Student: A glutamate on one helix of the target sits among threonine, tryptophan and leucine side chains from a nanobody. The target is a pyridine nucleotide-disulfide oxidoreductase from Actinomycetes, possibly just one domain of it.

Target sequence: MTVKGSDLRDLLASSLPDPTLVLVEGRVEVVQVDDLDTDAYRGALLLVSRQELLGRGVREDSTDHELEQQAAAVSTAVNELGG

Starting nanobody: QVQLVESGGGLVQPGGSLRLSCAASGFTFSHHTMNWVRQPPGKGLEWVSGITTITLWITYADSVEGRFTIIRDNDKKMVYLQMTSLKTEDTAVYYCAKDKEPGSLNFGNLDGLDSEGQGTQVTVSS

The predicted pose of the binder on its target:
Amino acid sequence: MTVKGSDLRDLLASSLPDPTLVLVEGRVEVVQVDDLDTDAYRGALLLVSRQELLGRGVREDSTDHELEQQAAAVSTAVNELGG
Amino acid sequence: QVQLVESGGGLVQPGGSLRLSCAASGFTFSHHTMNWVRQPPGKGLEWVSGITTITLWITYADSVEGRFTIIRDNDKKMVYLQMTSLKTEDTAVYYCAKDKEPGSLNFGNLDGLDSEGQGTQVTVSS
């Protein structure tokens, strides 16, 4: 629910430099690394970077099912933070 | 200013255990992958372990896997290295390091890490 497979698809497909999926003001967004240091994203929860996702074995051509599984894992981690 | 302060080192016999601590300040701790690196006597730095932000993806160098455990506490801004079954080859100065960029991953690639502290000496000797 918090993070969907489509959010990870958007992260993988992003043309931004070093894109990262964040939770900010109740929204899941893909942002570039330079934005993470700005006031707009100072309170953002950093969910997972594209680099981390690829490093865990997710591929740019991963199936929707595989991405849904990864999104569920990230959503669980967010829920563990009490979010 | 970024500060990483390591502690918990000491002299221990082979087979012994130690727990290293790293206190972090001066940056958004939860936005950075955290790492331990070490410098054995007369050698260069080698990467030991890393742990990502909220997903807690953990990796270890082959030489320490099964013996060392990396832990982070985002609320206290602390990183720990629980070391067990220590060997003489584990003798080194141990440093806490953060990935330079938020959200980046540099497991095993020292060029992408900032090591800011003085380190803590671990000596494993009979």
């Amino acid at each position: 629910m918090t993070v969907k497979g489509s959010d990870l698809r958007d992260l993988l497909a992003s043309s931004l430099p070093d894109p990262t999926l964040v939770l900010v003001e109740g929204r899941v967004e893909v942002v570039q690394v330079d934005d993470l240091d700005t006031d707009a994203y100072r309170g953002a929860l950093l969910l997972v970077s594209r680099q981390e996702l690829l490093g865990r074995g997710v591929r740019e051509d991963s199936t929707d099912h595989e991405l849904e599984q990864q999104a569920a894992a990230v959503s669980t981690a967010v829920n563990e933070l009490g979010g | 200013q970024v500060q990483l302060v390591e502690s918990g080192g000491g002299l221990v016999q082979p087979g012994g255990s130690l727990r290293l601590s790293c206190a972090a300040s001066g940056f958004t701790f939860s936005h950075h992958t955290m790492n331990w690196v070490r410098q054995p006597p007369g050698k260069g730095l080698e990467w030991v372990s890393g742990i990502t932000t909220i997903t807690l993806w953990i990796t270890y160098a082959d030489s320490v896997e099964g013996r060392f455990t990396i832990i982070r506490d985002n609320d206290k801004k602390m990183v720990y290295l629980q070391m067990t079954s220590l060997k003489t080859e584990d003798t080194a100065v141990y440093y806490c390091a953060k990935d330079k960029e938020p959200g980046s991953l540099n497991f095993g690639n020292l060029d992408g890490l900032d090591s800011e502290g003085q380190g803590t000496q671990v000596t494993v000797s009979s």

How should I picture the site?

Tutor: The structures and binding effects are all predicted, not measured, and may be mistaken. Numbering runs sequentially along each chain, with no antibody scheme. Your glutamate is target Glu52, which hydrogen-bonds to binder Thr52 and Thr55 and touches binder Trp57 and Leu105. Nearby, binder Ile54 rests on a hydrophobic patch formed by target Leu45, Leu47 and Leu81.

Student: What happens with binder His31 to Tyr?

Tutor: Predicted binding is greatly improved, and this variant becomes the template for further mutations. Histidine hydrogen-bonds to the backbone of target Ala44 and lies against Leu46. Tyrosine keeps those interactions and adds packing with target Leu36 and Ala44, so its larger ring probably fills this nonpolar spot better.

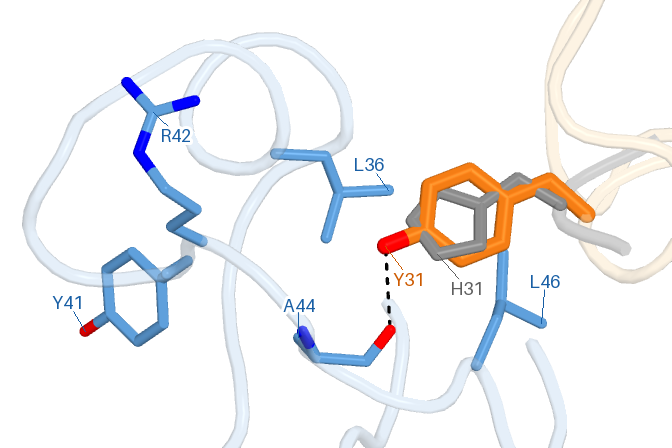
Binder His31 to Tyr, with the old side chain gray, the new one orange, and target Leu36, Tyr41, Arg42, Ala44 and Leu46 blue. Throughout, dashed lines are the polar contacts of just the one model drawn; the text goes by what most predictions agree on, which may be fewer bonds.

Student: And binder Tyr31 to Leu?

Tutor: It underperforms badly in silico, so tyrosine stays. No reliable bound structure emerges for comparison. Leucine has neither a flat ring nor a polar group, which suggests that hydrophobicity alone is insufficient here.

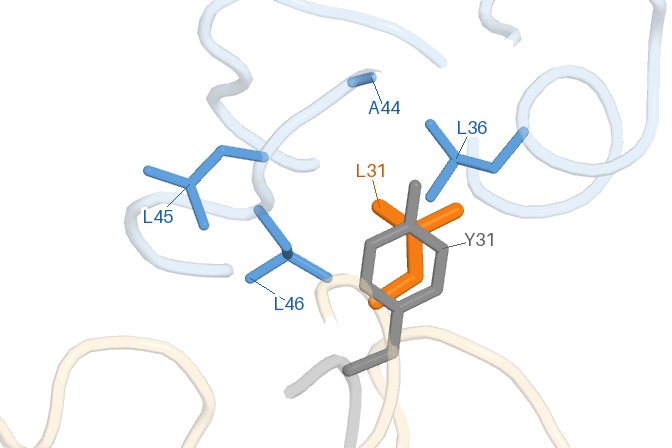
Binder Tyr31 to Leu, beside target Leu36, Ala44, Leu45 and Leu46.

Student: What about binder Leu105 to Val?

Tutor: This variant is predicted to bind much more tightly and becomes the template. Valine keeps the backbone hydrogen bond to target Gln51 and the packing against Glu52, but gives up leucine's packing against Gln51. A shorter, branched side chain may settle the loop better, though the contacts don't explain so large a gain.

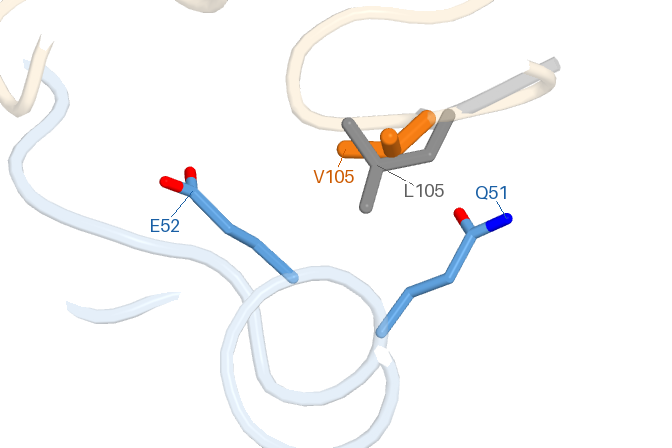
Binder Leu105 to Val, with target Gln51 and Glu52.

Student: How does binder Thr52 to Ser fare?

Tutor: Predicted binding is reduced. Serine still hydrogen-bonds to target Glu52 but no longer packs against it. Threonine's extra methyl probably provides a snugger fit, and the template keeps it.

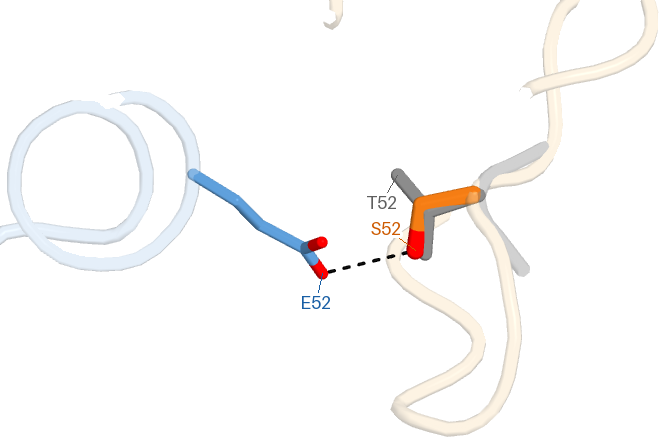
Binder Thr52 to Ser, next to target Glu52.

Student: And binder Thr52 to Ile?

Tutor: That is expected to hurt severely, and threonine stays. The nanobody cannot be placed on the target with confidence, so the new contacts are unknown. Isoleucine is branched like threonine but bulkier, and it lacks the hydroxyl that bonds to target Glu52. Either difference could matter.

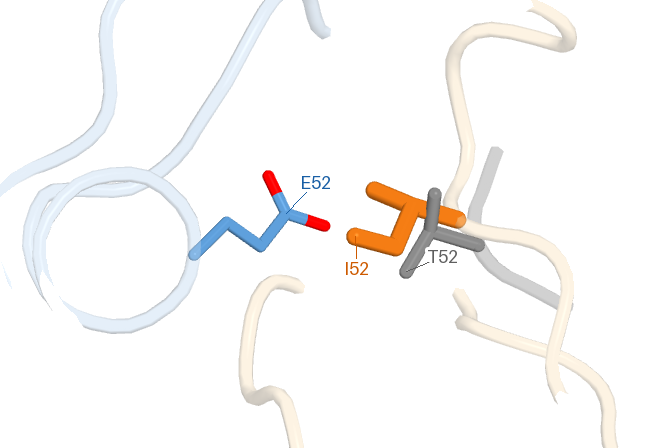
Binder Thr52 to Ile, next to target Glu52.

Student: What does binder Ile54 to Tyr do?

Tutor: The variant is predicted to bind more weakly and is set aside. In the template, isoleucine nestles against target Leu45, Leu47, Val78 and Leu81. Tyrosine loses Leu47 while keeping the rest. A flat ring with a polar tip seems a poorer match for this aliphatic patch.

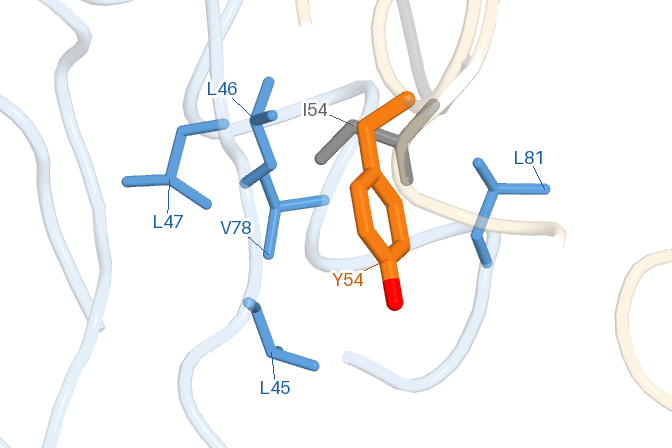
Binder Ile54 to Tyr, among target Leu45, Leu46, Leu47, Val78 and Leu81.

Student: What about binder Asn106 to Glu?

Tutor: Predicted binding is essentially unchanged, so asparagine remains. Either residue only grazes target Gln51, which probably leaves the added charge little to act on.

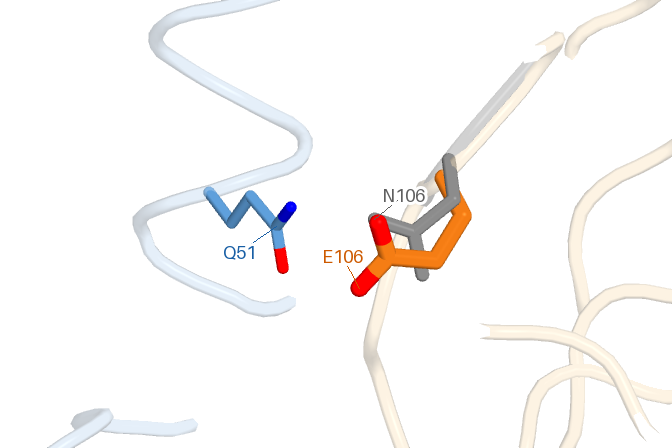
Binder Asn106 to Glu, with target Gln51.

Student: Suppose we change binder Thr52 to Lys?

Tutor: Predicted binding is sharply reduced, and the template stands. Lysine might seem a natural partner for target Glu52, but no trustworthy complex is obtained. Its long chain may not fit where threonine's short hydroxyl already reaches the carboxylate.

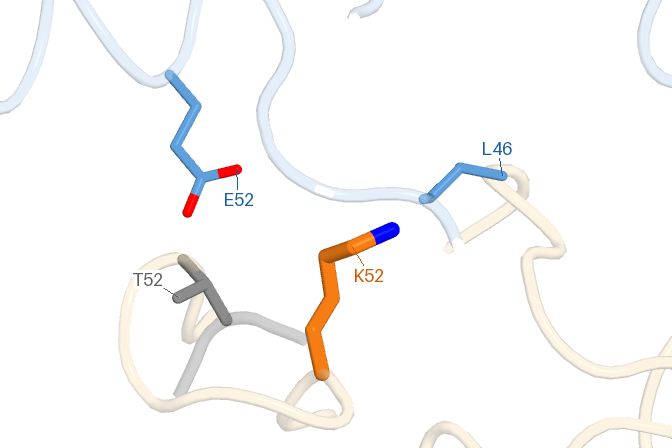
Binder Thr52 to Lys, with target Leu46 and Glu52.

Student: How about binder Val105 to Pro?

Tutor: It underperforms in silico, so valine is retained. Proline preserves the backbone hydrogen bond to target Gln51 and the contact with Glu52. Elsewhere, binder Ser104 gains a hydrogen bond to target Gln51, while binder Ile54 loses target Leu47. The rigid ring may shift how the nanobody sits.

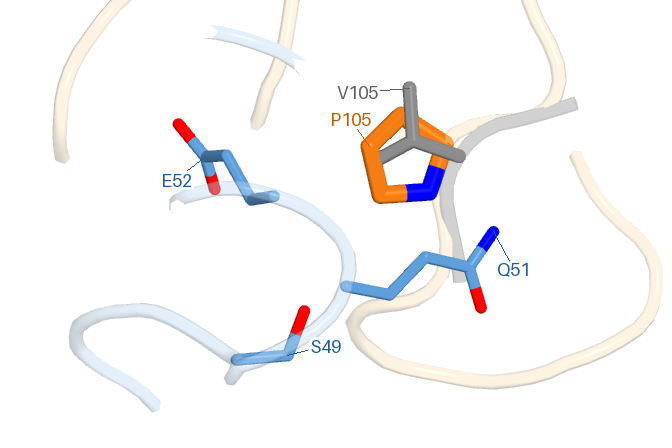
Binder Val105 to Pro, near target Ser49, Gln51 and Glu52.

Student: And binder Glu101 to Thr?

Tutor: It performs about like the template in silico and is not carried forward. Glutamate only brushes target Val33, whereas threonine packs against it. That extra contact apparently adds little.

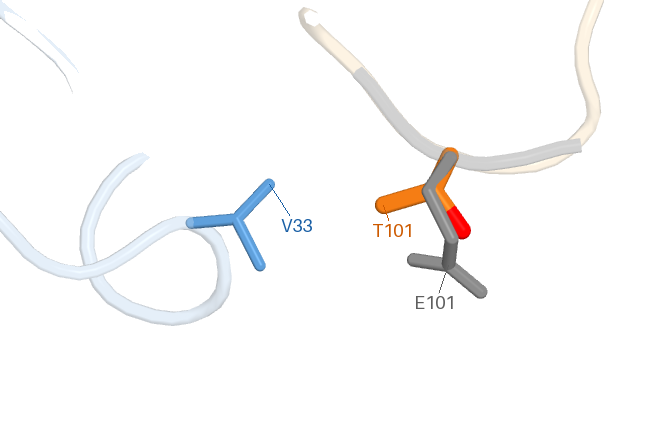
Binder Glu101 to Thr, beside target Val33.

Student: What comes of binder Trp57 to Glu?

Tutor: The variant is predicted to bind far more weakly, so tryptophan stays. Its ring covers target Glu52, Gly55 and Arg56, where glycine's lack of a side chain leaves room on the helix. Glutamate hardly reaches target Glu52 and Arg56, and binder Ile54 loses target Leu47. The missing broad surface is a likely cause, perhaps along with repulsion from target Glu52.

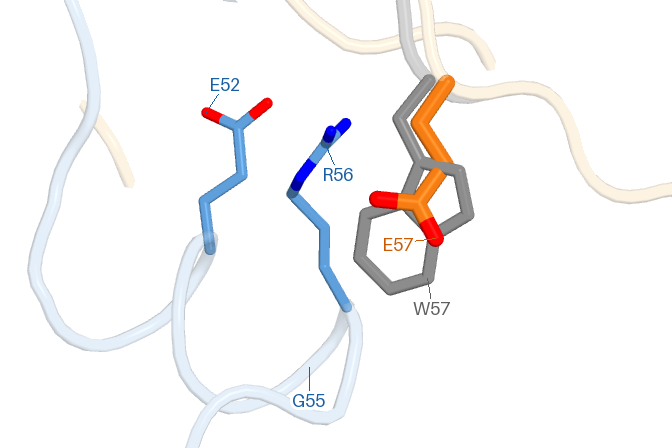
Binder Trp57 to Glu, with target Glu52, Gly55 and Arg56.

Student: What about binder Thr52 to Tyr?

Tutor: This mutation is expected to hurt a great deal and is dropped. Tyrosine still touches target Glu52, but threonine's hydrogen bond is gone, as is binder Trp57's packing on that glutamate. Binder Val105 gains contact with target Gln51, while binder Glu101 comes near the like-charged target Asp18. The ring probably holds its hydroxyl too far out and displaces its neighbours.

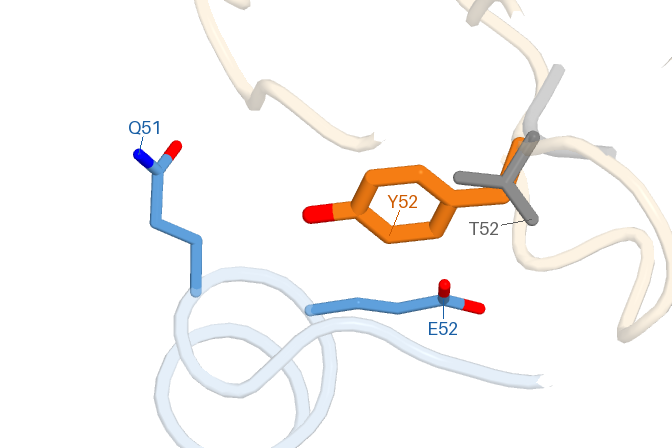
Binder Thr52 to Tyr, beside target Gln51 and Glu52.

Student: And binder Ser104 to Glu?

Tutor: No real change in binding is predicted, and serine remains. Both side chains make only glancing contact with target Gln51, so this position seems to have room for a larger, charged residue.

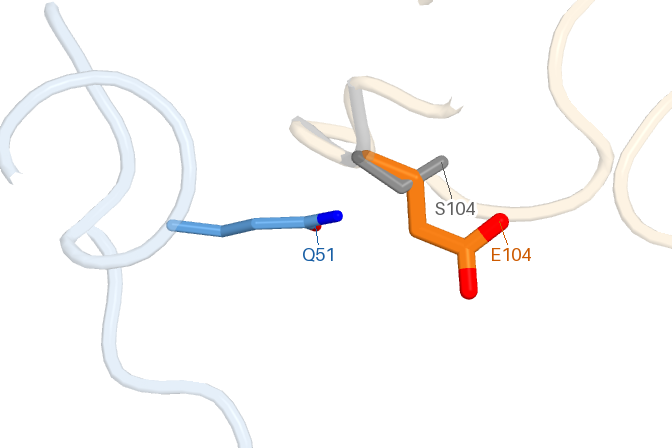
Binder Ser104 to Glu, with target Gln51.

Student: How does binder Gly103 to Thr do?

Tutor: Predicted binding is greatly reduced, so glycine stays. The backbone hydrogen bond to target Ser49 survives, and threonine even adds contacts with target Thr20 and Leu46. Those could reflect crowding, or the loop may need a backbone shape that glycine adopts most easily.

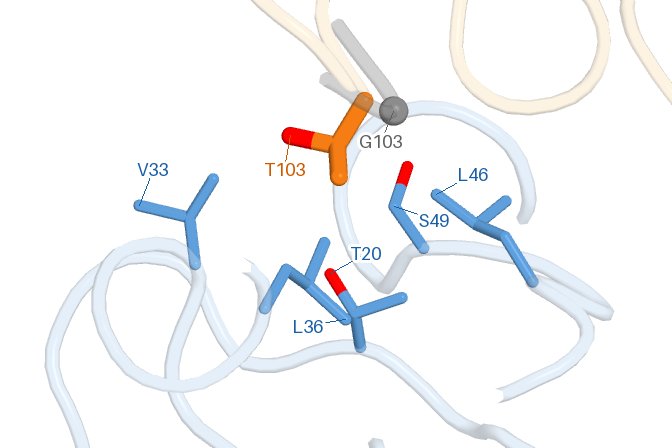
Binder Gly103 to Thr, among target Thr20, Val33, Leu36, Leu46 and Ser49.

Student: And binder Gly103 to Ala?

Tutor: It underperforms the template in silico, though less severely than threonine, and is not kept. Alanine also retains the bond to target Ser49 and adds contact with Thr20 and Leu46, while binder Ile54 loses target Leu47. The penalty grows with side-chain size, consistent with a tight space.

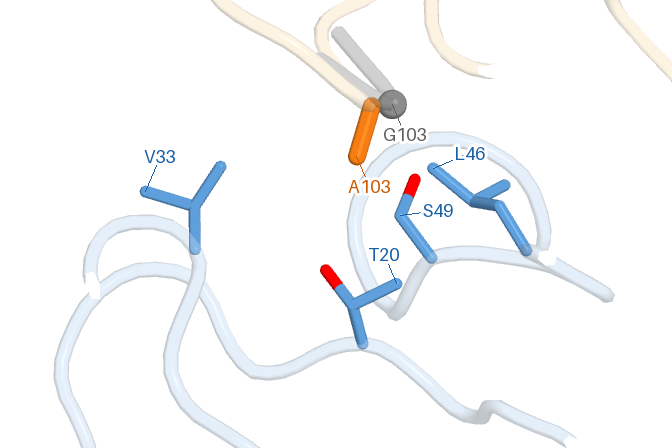
Binder Gly103 to Ala, among target Thr20, Val33, Leu46 and Ser49.

Student: What happens with binder Thr55 to Ala?

Tutor: It is expected to help, and this variant becomes the template. Threonine touches target Val48 and hydrogen-bonds to Glu52, whereas alanine makes no lasting target contact. However, binder Thr53 now hydrogen-bonds to the backbone of target Leu46 and Leu47 and packs against Leu46. Trimming the side chain plausibly lets the loop settle against the target's strand.

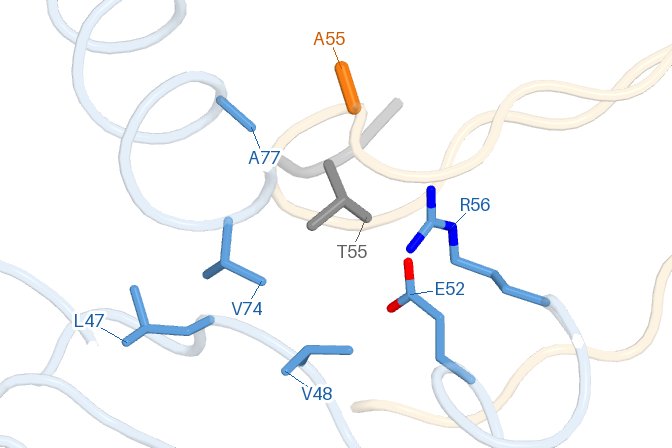
Binder Thr55 to Ala, with target Leu47, Val48, Glu52, Arg56, Val74 and Ala77.

Student: Which design is best overall?

Tutor: The nanobody combining His31 to Tyr, Thr55 to Ala and Leu105 to Val. It is predicted to bind far more tightly than the start, with a confidently modelled interface.

Its sequence is: QVQLVESGGGLVQPGGSLRLSCAASGFTFSYHTMNWVRQPPGKGLEWVSGITTIALWITYADSVEGRFTIIRDNDKKMVYLQMTSLKTEDTAVYYCAKDKEPGSVNFGNLDGLDSEGQGTQVTVSS

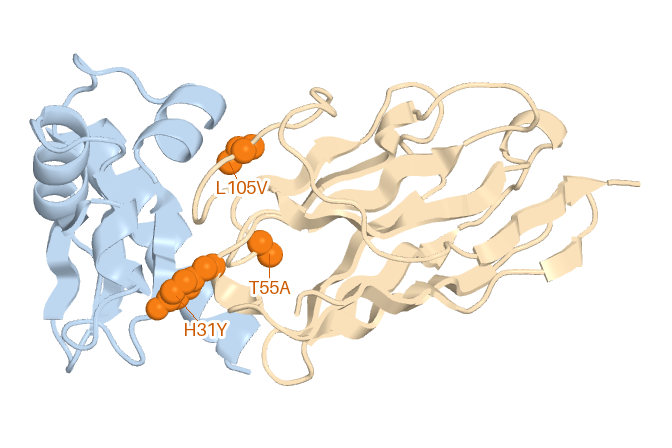
The whole final complex, with the target pale blue, the binder pale orange, and the changed binder side chains Tyr31, Ala55 and Val105 as orange spheres.

Student: So what does this target want from a binder?

Tutor: Around target Glu52, the predictions favor a small hydrogen-bonding side chain that also packs, binder Thr52, and a broad aromatic face, binder Trp57. For the target's leucine-rich surface, they favor a hydrogen-bonding aromatic, binder Tyr31, and a branched aliphatic, binder Ile54. Binder Leu56 also lies against target Val48, Arg56, Ala73 and Val74, and binder Pro102 against target Val33, though no variant tests either.

Near backbone hydrogen bonds, they favor compact residues: binder Gly103 at target Ser49, binder Val105 at target Gln51, and binder Ala55, which seems to let binder Thr53 meet the target's strand. The mutations tried at binder positions 101, 104 and 106 make little difference.

On the binder, the predictions argue against leucine at 31, serine or bulky residues at 52, tyrosine at 54, glutamate at 57, a side chain at 103 and proline at 105.